A binder to this site must cover aromatic and aliphatic side chains while accommodating the charged groups and exposed loop backbone that lie among them. The target is a segment of the CRISPR-associated endonuclease Cas9 from Mycoplasmatota, and the binder is a 90-residue helical minibinder. However plausible, the structures and binding effects described here are computed, not measured.

Target sequence: MEISKEFAIRFWEAIYGREELVFDCFGTQIYKEDYGNTTLKRQTAKGESSYYGWTIDHILPISKGGDNSLNNLKVMHWLNNKEKSDKTSFIIDDVEYEVYKCKMGIDGYRGYGIQEKNTKKRVDWKARLKKHF

Starting binder sequence: NDKEFLKKLLKALKKAVKDEKEDKQEEVENPKISYVNAVQGVIQKNLKVSEEKFLKLSEASLAIVDLNDGITPEEFAEEILKIVKEILKQ

Co-folded model of the target and the binder:
């Protein structure tokens, strides 16, 4: 089952609140209105054009046993999602990342995260900064 | 007994959300996501629903926490049970 736009927008709002322009989990800027858009370019402050389209990514791919639990979903720039693809190890901006299994959540629920392979620095910790602004 | 099942389900939902509220530690990165994840866990443990229905429940759950700042664990669990009842009718 494919994730709907309505779901994706609700998920964005749960993470980023009312923000329209934010960073995805890899530090790439995304624009809320550009969900699923791979063709629209917008100018940066320097006059350069860039893509701001994004999707919902399954951290552990469905093909590898992932599910649609919120702990397995990430808001991700479409190009970063393309690089990750259905892999559990991948490179973005010369940094190697891996999918890792989160420790058990409340009442036995489990999820997955993304971390830098060498440092084990978790990617997910940045998303929480937007909730209350 | 469907009434007894729903009572047990509501109790489990209330406990999961209450425990999540009280366990705000460094591991909880987004409280709204954490509440919905807790509910998802209870649903997956106690119900067999299609992926389509699971996504619908998840979307509705996110809407509830987004629209109701300050919702209590008990109130949230009760709203989730209403959604579960609607989804089970489909």
């Amino acid at each position: 089952m494919e994730i709907s736009k309505e779901f994706a927008i609700r998920f964005w709002e749960a993470i980023y609140g009312r923000e329209e322009l934010v960073f995805d989990c890899f530090g790439t800027q995304i624009y809320k209105e550009d969900y699923g858009n791979t063709t629209l370019k917008r100018q940066t402050a320097k006059g350069e054009s860039s893509y701001y389209g994004w999707t919902i990514d399954h951290i552990l791919p469905i093909s590898k046993g992932g599910d649609n639990s919120l702990n397995n979903l990430k808001v991700m720039h479409w190009l970063n999602n393309k690089e990750k693809s259905d892999k559990t190890s991948f490179i973005i901006d010369d940094v190697e990342y891996e999918v890792y299994k989160c420790k058990m959540g409340i009442d036995g629920y489990r999820g997955y995260g993304i971390q830098e392979k060498n440092t084990k620095k978790r990617v997910d910790w940045k998303a929480r900064l937007k909730k209350h602004f | 007994n469907d009434k007894e099942f729903l009572k047990k389900l509501l109790k489990a939902l209330k406990k999961a959300v209450k425990d999540e509220k009280e366990d705000k530690q460094e591991e909880v990165e987004n409280p709204k996501i954490s509440y919905v994840n807790a509910v998802q866990g209870v649903i997956q443990k106690n119900l067999k629903v299609s992926e389509e229905k699971f996504l619908k429940l998840s979307e509705a759950s996110l809407a509830i926490v987004d629209l109701n700042d300050g919702i209590t664990p008990e109130e949230f669990a009760e709203e989730i049970l209403k959604i579960v009842k609607e989804i089970l009718k489909q």

All substitutions are in the binder. Each variant is made from, and compared with, the best design so far, called the parent.

## Variant 1

Introduced into the binder, Gln40Glu lowers the predicted affinity. Gln40, in helix 2, rests against target Ser69 and Leu70 and hydrogen-bonds to the Leu70 backbone. The variant has no reliable pose. Glutamate keeps the shape of glutamine but adds a charge and lacks its hydrogen-bond donor, which may suit this loop poorly.

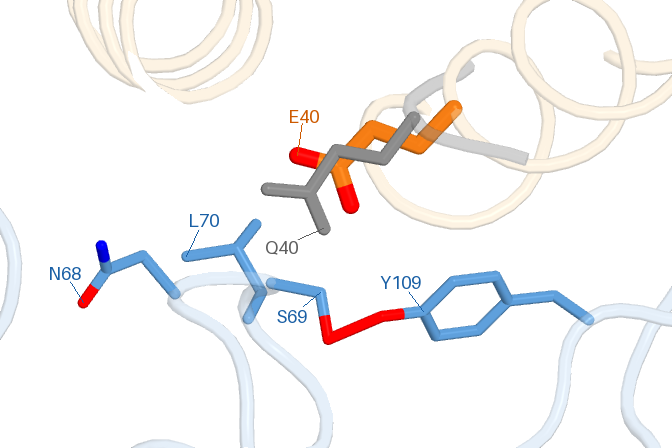
Gln40Glu beside target Asn68, Ser69, Leu70 and Tyr109, with the old side chain gray, the new one orange and target residues blue. The close-ups each come from a single predicted structure, whose polar contacts are dashed; only those that persist from model to model count as bonds in the text.

## Variant 2

With Glu52Thr + Phe54Ser, the binder is expected to grip the target more loosely than the parent does. In helix 3, Glu52 contacts target Met1, while Phe54 only grazes target Asn68 and Ser69. No dependable pose emerges. Losing the aromatic ring could disturb the binder's own packing, but the two effects cannot be separated.

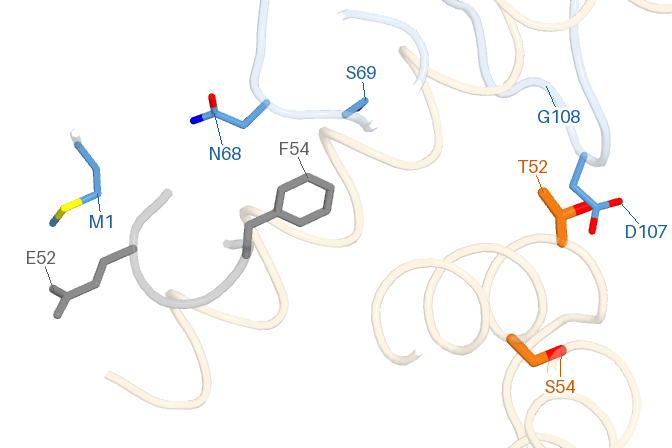
Glu52Thr + Phe54Ser, superposed on the parent's pose, near target Met1, Asn68 and Ser69.

## Variant 3

For predicted binding, Ile33Lys + Phe54His is detrimental. Ile33, in helix 2, covers target Phe11, Ala14 and Leu70, and the variant cannot be placed with confidence. A lysine charge on this nonpolar patch is a plausible cause, although His54 may contribute.

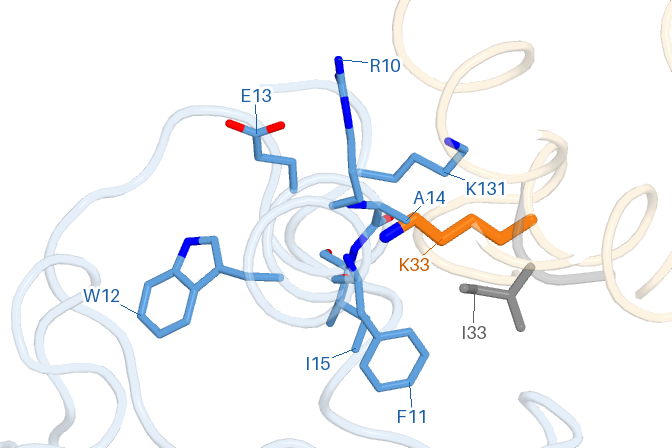
Ile33Lys, superposed on the parent's pose, near target Phe11, Ala14 and Ile15.

## Variant 4

Leu62Glu compromises the computed affinity. Leu62, in helix 3, lies against target Arg10, Phe11 and Leu70, and its replacement leaves the pose uncertain. Burying a carboxylate among nonpolar groups probably costs more than pairing with that arginine could repay.

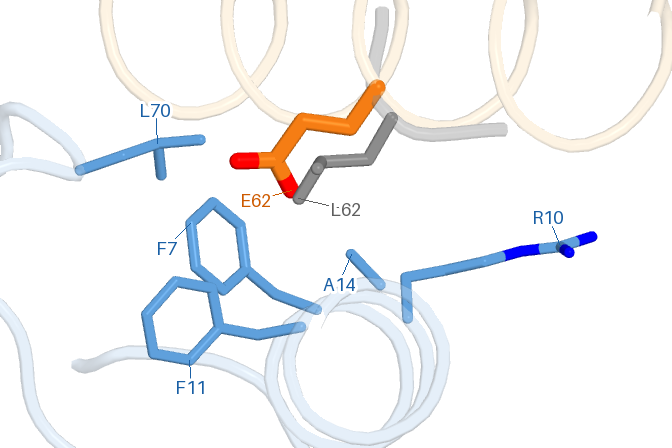
Leu62Glu, superposed on the parent's pose, among target Phe7, Arg10, Phe11 and Leu70.

## Variant 5

Once Glu20His + Gln40Glu + Gln44Ala is made, the modelled grip loosens. In the parent, Glu20 in helix 1 touches target Ile106, and Gln44 in helix 2 hydrogen-bonds to target Ser69 and contacts Tyr109. The variant lacks a reliable pose. Gln40Glu is already unfavorable alone, so little can be inferred about the other two.

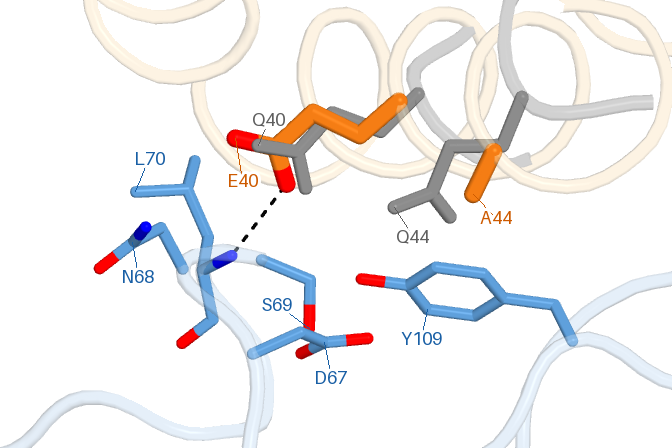
Gln40Glu + Gln44Ala beside target Asn68, Ser69, Leu70 and Tyr109.

## Variant 6

Pro31Asp + Glu52Val is predicted to harm binding. Pro31, at the start of helix 2, has no persistent target contact, and Glu52 meets only target Met1. These sparse contacts do not explain why the pose becomes uncertain.

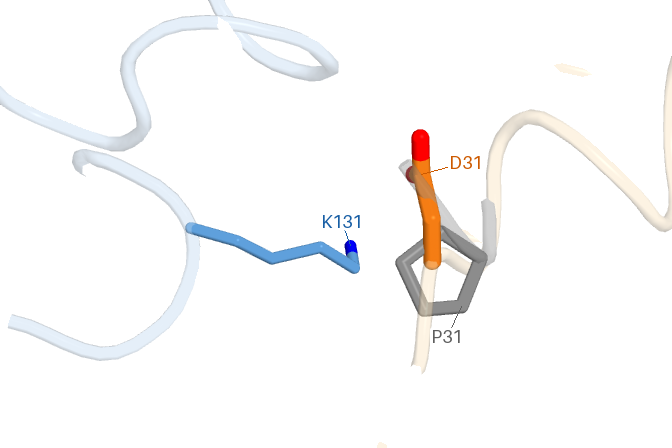
Pro31Asp, superposed on the parent's pose, near target Lys131.

## Variant 7

Introducing Leu62Val reduces the predicted affinity, and no convincing pose results. Valine is nonpolar but shorter and less suited to a helix, so it may fail to reach target Arg10, Phe11 and Leu70 as leucine does. Together with Leu62Glu, this suggests that both shape and hydrophobicity matter here.

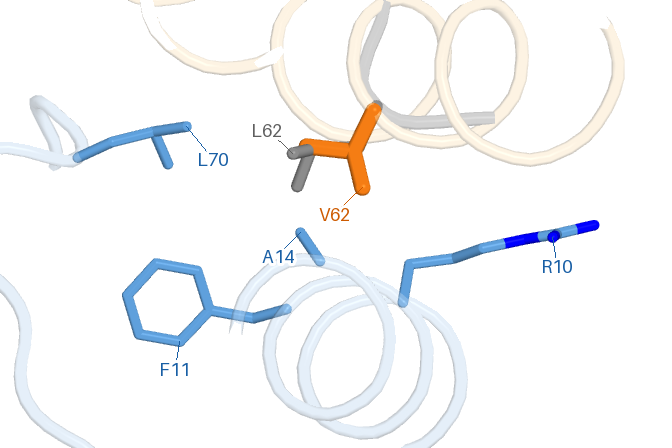
Leu62Val, superposed on the parent's pose, among target Arg10, Phe11, Ala14 and Leu70.

## Variant 8

With Asn30Phe + Asp66Arg, the binder is expected to hold the target less tightly. Loop residue Asn30 hydrogen-bonds to the backbone of target Ala14, and Asp66 in helix 3 forms a salt bridge with target Arg10, though close to the like-charged Glu13. The variant's pose is unresolved. Phenylalanine cannot make that side-chain hydrogen bond and arginine would repel target Arg10, so either could be responsible.

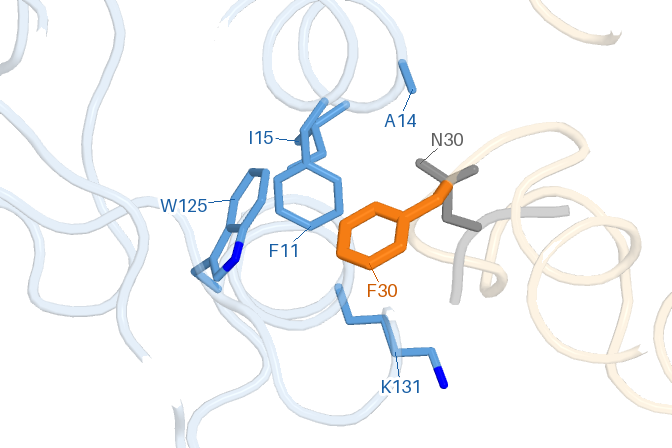
Asn30Phe near target Phe11, Ala14, Ile15 and Trp125.

## Variant 9

For binding to the target, Ala63Thr is computed to be beneficial. Ala63, in helix 3, merely touches target Arg10, whereas threonine hydrogen-bonds to it. The pose also shifts: binder Gln40 gains a hydrogen bond to the target Asn68 backbone, and binder Asn37 loses one to target Asn71. The benefit may come from the new hydroxyl or from this repositioning. This variant becomes the parent.

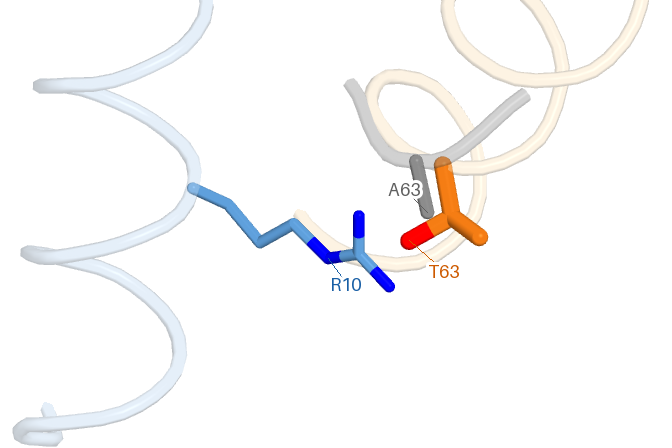
Ala63Thr beside target Arg10.

## Variant 10

Glu27Asp + Thr63Gln gives a lower predicted affinity. Loop residue Glu27 forms a salt bridge with target Arg122, whereas the shorter aspartate makes no lasting contact. Gln63 touches target Arg10 without the hydrogen bond. In the shifted pose, binder Glu59 pairs with that arginine, but binder Glu29 approaches the like-charged target Asp124. The lost polar contacts plausibly outweigh the gains.

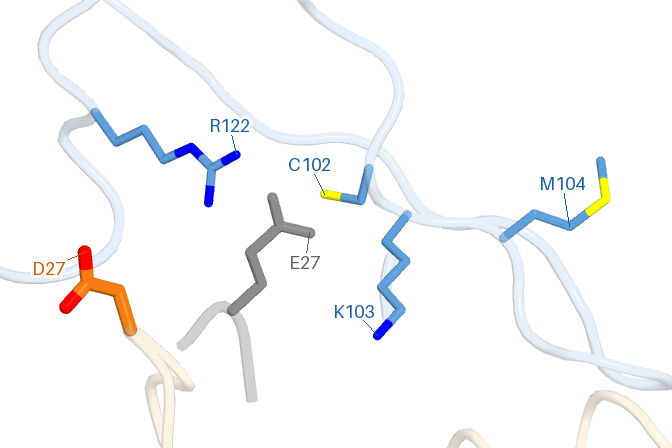
Glu27Asp near target Cys102, Met104 and Arg122.

## Variant 11

Once Glu27Leu + Glu29Pro is made, the binder is predicted to grip more tightly. Leu27 gives up the salt bridge to target Arg122 and settles against target Cys102, Gly111 and Tyr112. Pro29 rests on target Trp125, which Glu29 only brushes in the parent. Nonpolar contact appears to suit this loop, and proline may also stiffen it, but neither substitution is isolated. Both are carried forward.

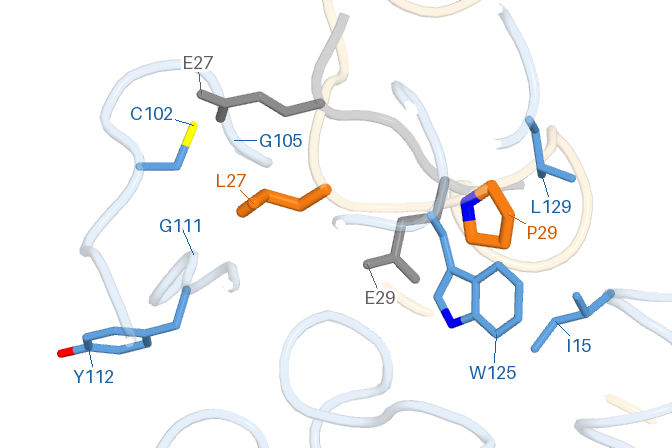
Glu27Leu + Glu29Pro near target Cys102, Gly111, Tyr112 and Trp125, with the parent superposed on the variant's pose.

## Variant 12

Leu55Met is neutral for predicted binding. In helix 3, Leu55 contacts target Asn68, and the longer methionine also reaches target Met1 and Phe7. The backbone of binder Gly41 gains a hydrogen bond to target Tyr109. These additions bring no clear benefit, and the parent is retained.

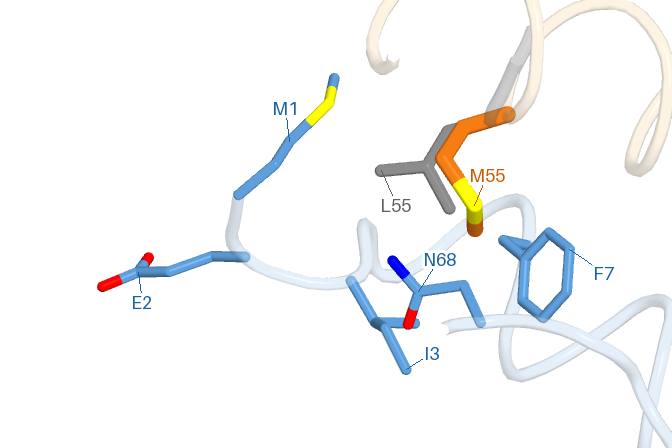
Leu55Met beside target Met1, Phe7 and Asn68.

## Variant 13

Introduced into this parent, Gln40Glu greatly compromises the predicted affinity. Gln40 now hydrogen-bonds to the backbone of both target Asn68 and Leu70, and the variant has no trustworthy pose. An amide can both donate to and accept from backbone groups, whereas a carboxylate can only accept, which may explain the penalty.

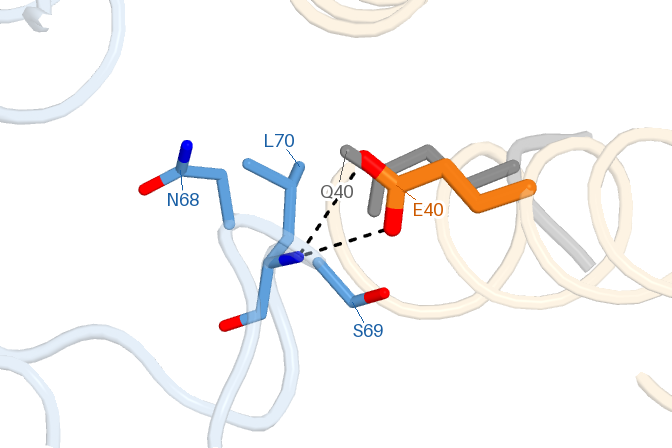
Gln40Glu beside target Asn68, Ser69 and Leu70.

## Variant 14

With Asp19Leu + Leu55Met + Asp66Asn, the modelled grip is far tighter than the parent's. Position 19, in helix 1, has no stable target contact before or after. Met55 adds contact with target Phe7. Asp66 sits near the like-charged target Glu13, whereas neutral Asn66 lies against Glu13 and Ala14 and hydrogen-bonds to the backbone of target Arg10 and Ala14. Binder Lys24 and Glu51 also gain contacts, with target Met104 and Met1 respectively.

Because Leu55Met alone is neutral, replacing repulsion with hydrogen bonding at position 66 is an attractive explanation, but no variant isolates it. All three substitutions enter the parent.

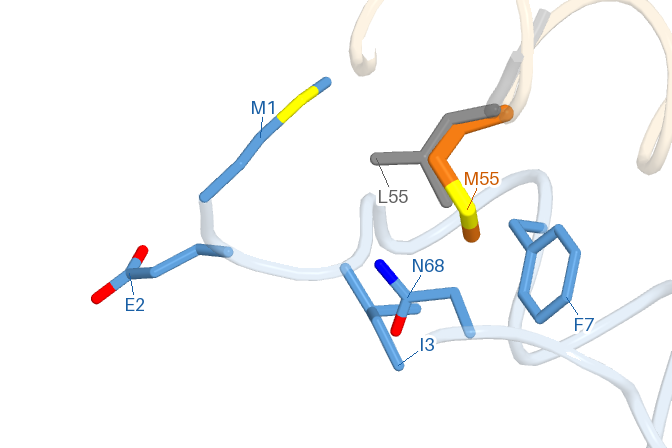
Leu55Met beside target Met1, Ile3, Phe7 and Asn68.

## Variant 15

In this background, Gln40Glu is detrimental to predicted binding. Glu40 still contacts target Ser69 and Leu70 and keeps the hydrogen bond to the Leu70 backbone, but loses the one to Asn68, consistent with a missing donor. Binder Asn37 also loses its bond to the target Leu70 backbone, and binder Lys24 and Gln25 leave target Met104 and Ile106.

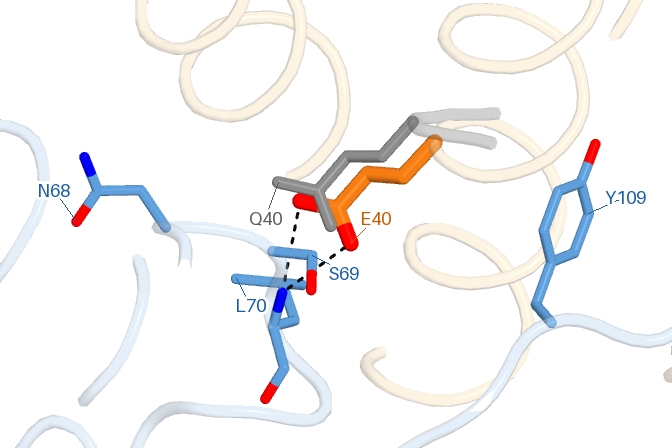
Gln40Glu near target Asn68, Ser69, Leu70 and Tyr109.

## Variant 16

Leu62Arg sharply lowers the computed affinity. Leu62 here nestles against target Phe7, Arg10 and Phe11, and the variant cannot be reliably placed. Arginine would bring bulk and charge into a largely nonpolar site beside another positive group. Like glutamate and valine, it probably cannot reproduce the fit of leucine.

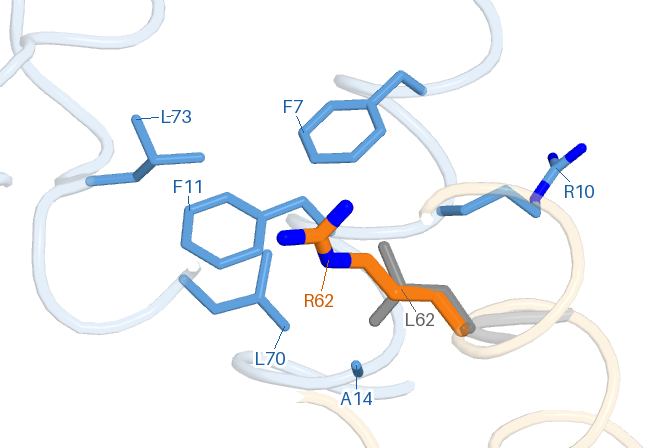
Leu62Arg, superposed on the parent's pose, among target Phe7, Arg10, Phe11 and Leu70.

## Variant 17

Once Ile33Val is made, the binder is expected to grip about as tightly as the parent. Ile33 touches target Phe11, Ala14, Ile15 and Leu70, while valine keeps only Leu70, and binder Lys24 leaves target Met104. This position seems to tolerate a smaller side chain that remains nonpolar. The parent is unchanged.

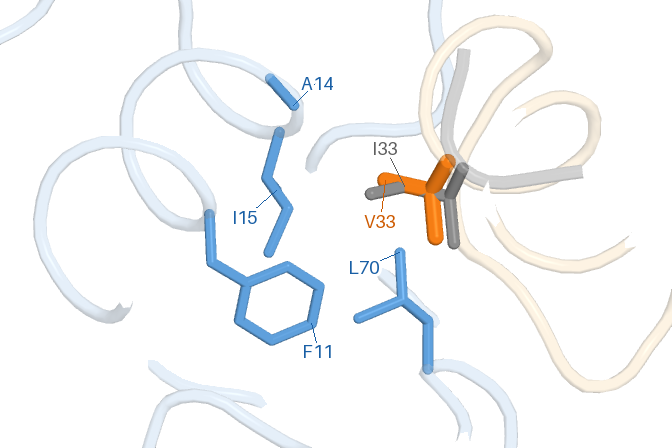
Ile33Val beside target Phe11, Ala14, Ile15 and Leu70.

## Variant 18

Ser34Ala + Gln40Glu + Thr63Val is unfavorable for predicted binding. Position 34, in helix 2, makes no regular target contact with either side chain. Val63 rests on target Arg10, which Thr63 now scarcely reaches. Glu40 again lacks the hydrogen bond to the target Asn68 backbone, and binder Lys24, Gln25 and Leu27 lose contact with target Met104, Ile106 and Gly111. Gln40Glu alone could account for the result.

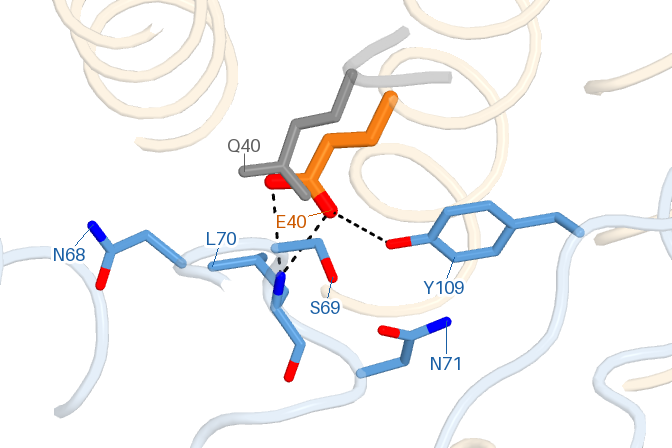
Gln40Glu near target Asn68, Ser69, Leu70 and Asn71.

## Variant 19

Introduced into the binder, Lys15Arg conserves the predicted affinity. Lys15, in helix 1, touches target Asp107, whereas arginine holds no steady contact. Binder Gln44 gains a hydrogen bond to target Ser69, while binder Lys24 and Gln25 lose their contacts. These interactions appear peripheral or offsetting, and the parent is kept.

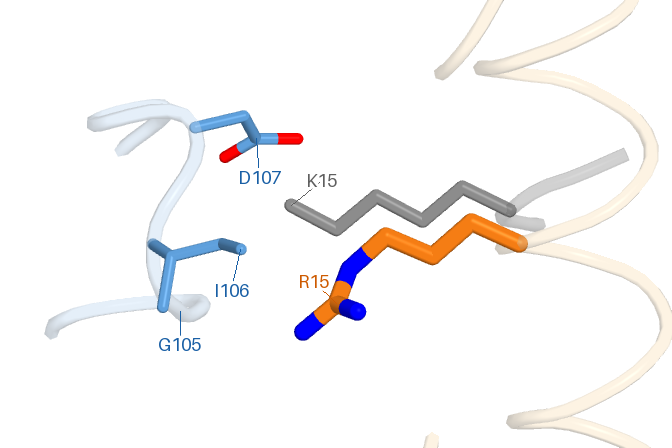
Lys15Arg near target Gly105, Ile106 and Asp107.

## Final design and requirements of the site

The best design is variant 14, which carries Asp19Leu + Glu27Leu + Glu29Pro + Leu55Met + Ala63Thr + Asp66Asn. Its interface is modelled with confidence, and it is predicted to bind far better than the starting design.

Final binder sequence: NDKEFLKKLLKALKKAVKLEKEDKQELVPNPKISYVNAVQGVIQKNLKVSEEKFMKLSEASLTIVNLNDGITPEEFAEEILKIVKEILKQ

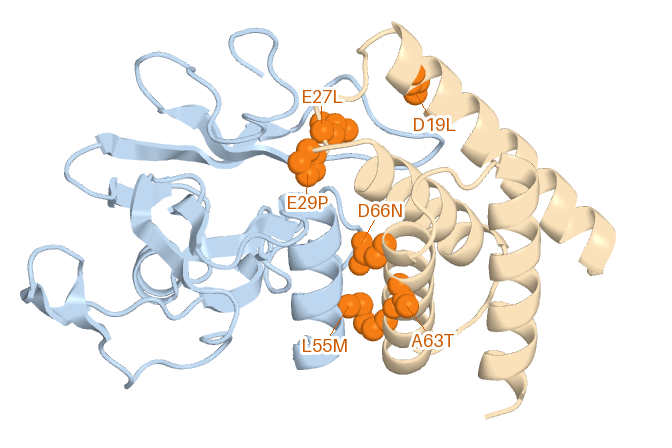
The final complex, with the target pale blue, the binder pale orange and side chains that differ from the start shown as orange spheres.

The predictions favor nonpolar cover for the target patch around Phe7, Phe11, Ala14 and Leu70. Binder position 62 does best with leucine, position 33 accepts isoleucine or valine, and position 55 accepts leucine or methionine. In the binder loop, Leu27 and Pro29 are favored as a pair, meeting target Cys102, Gly111 and Trp125.

Around this patch, the models favor neutral amides that hydrogen-bond to the target backbone. The evidence is strongest for binder Gln40, at target Asn68 and Leu70. Binder Asn37 similarly engages target Leu70 and Asn71, while binder Asn30 and Asn66 both engage target Ala14. Threonine is preferred to alanine at binder position 63, although its hydrogen bond to target Arg10 does not persist in the final model.

The predictions argue against glutamate at binder position 40 and against charge or a shorter side chain at 62. Less certainly, they also disfavor lysine at 33 and an acid at 66, next to target Glu13.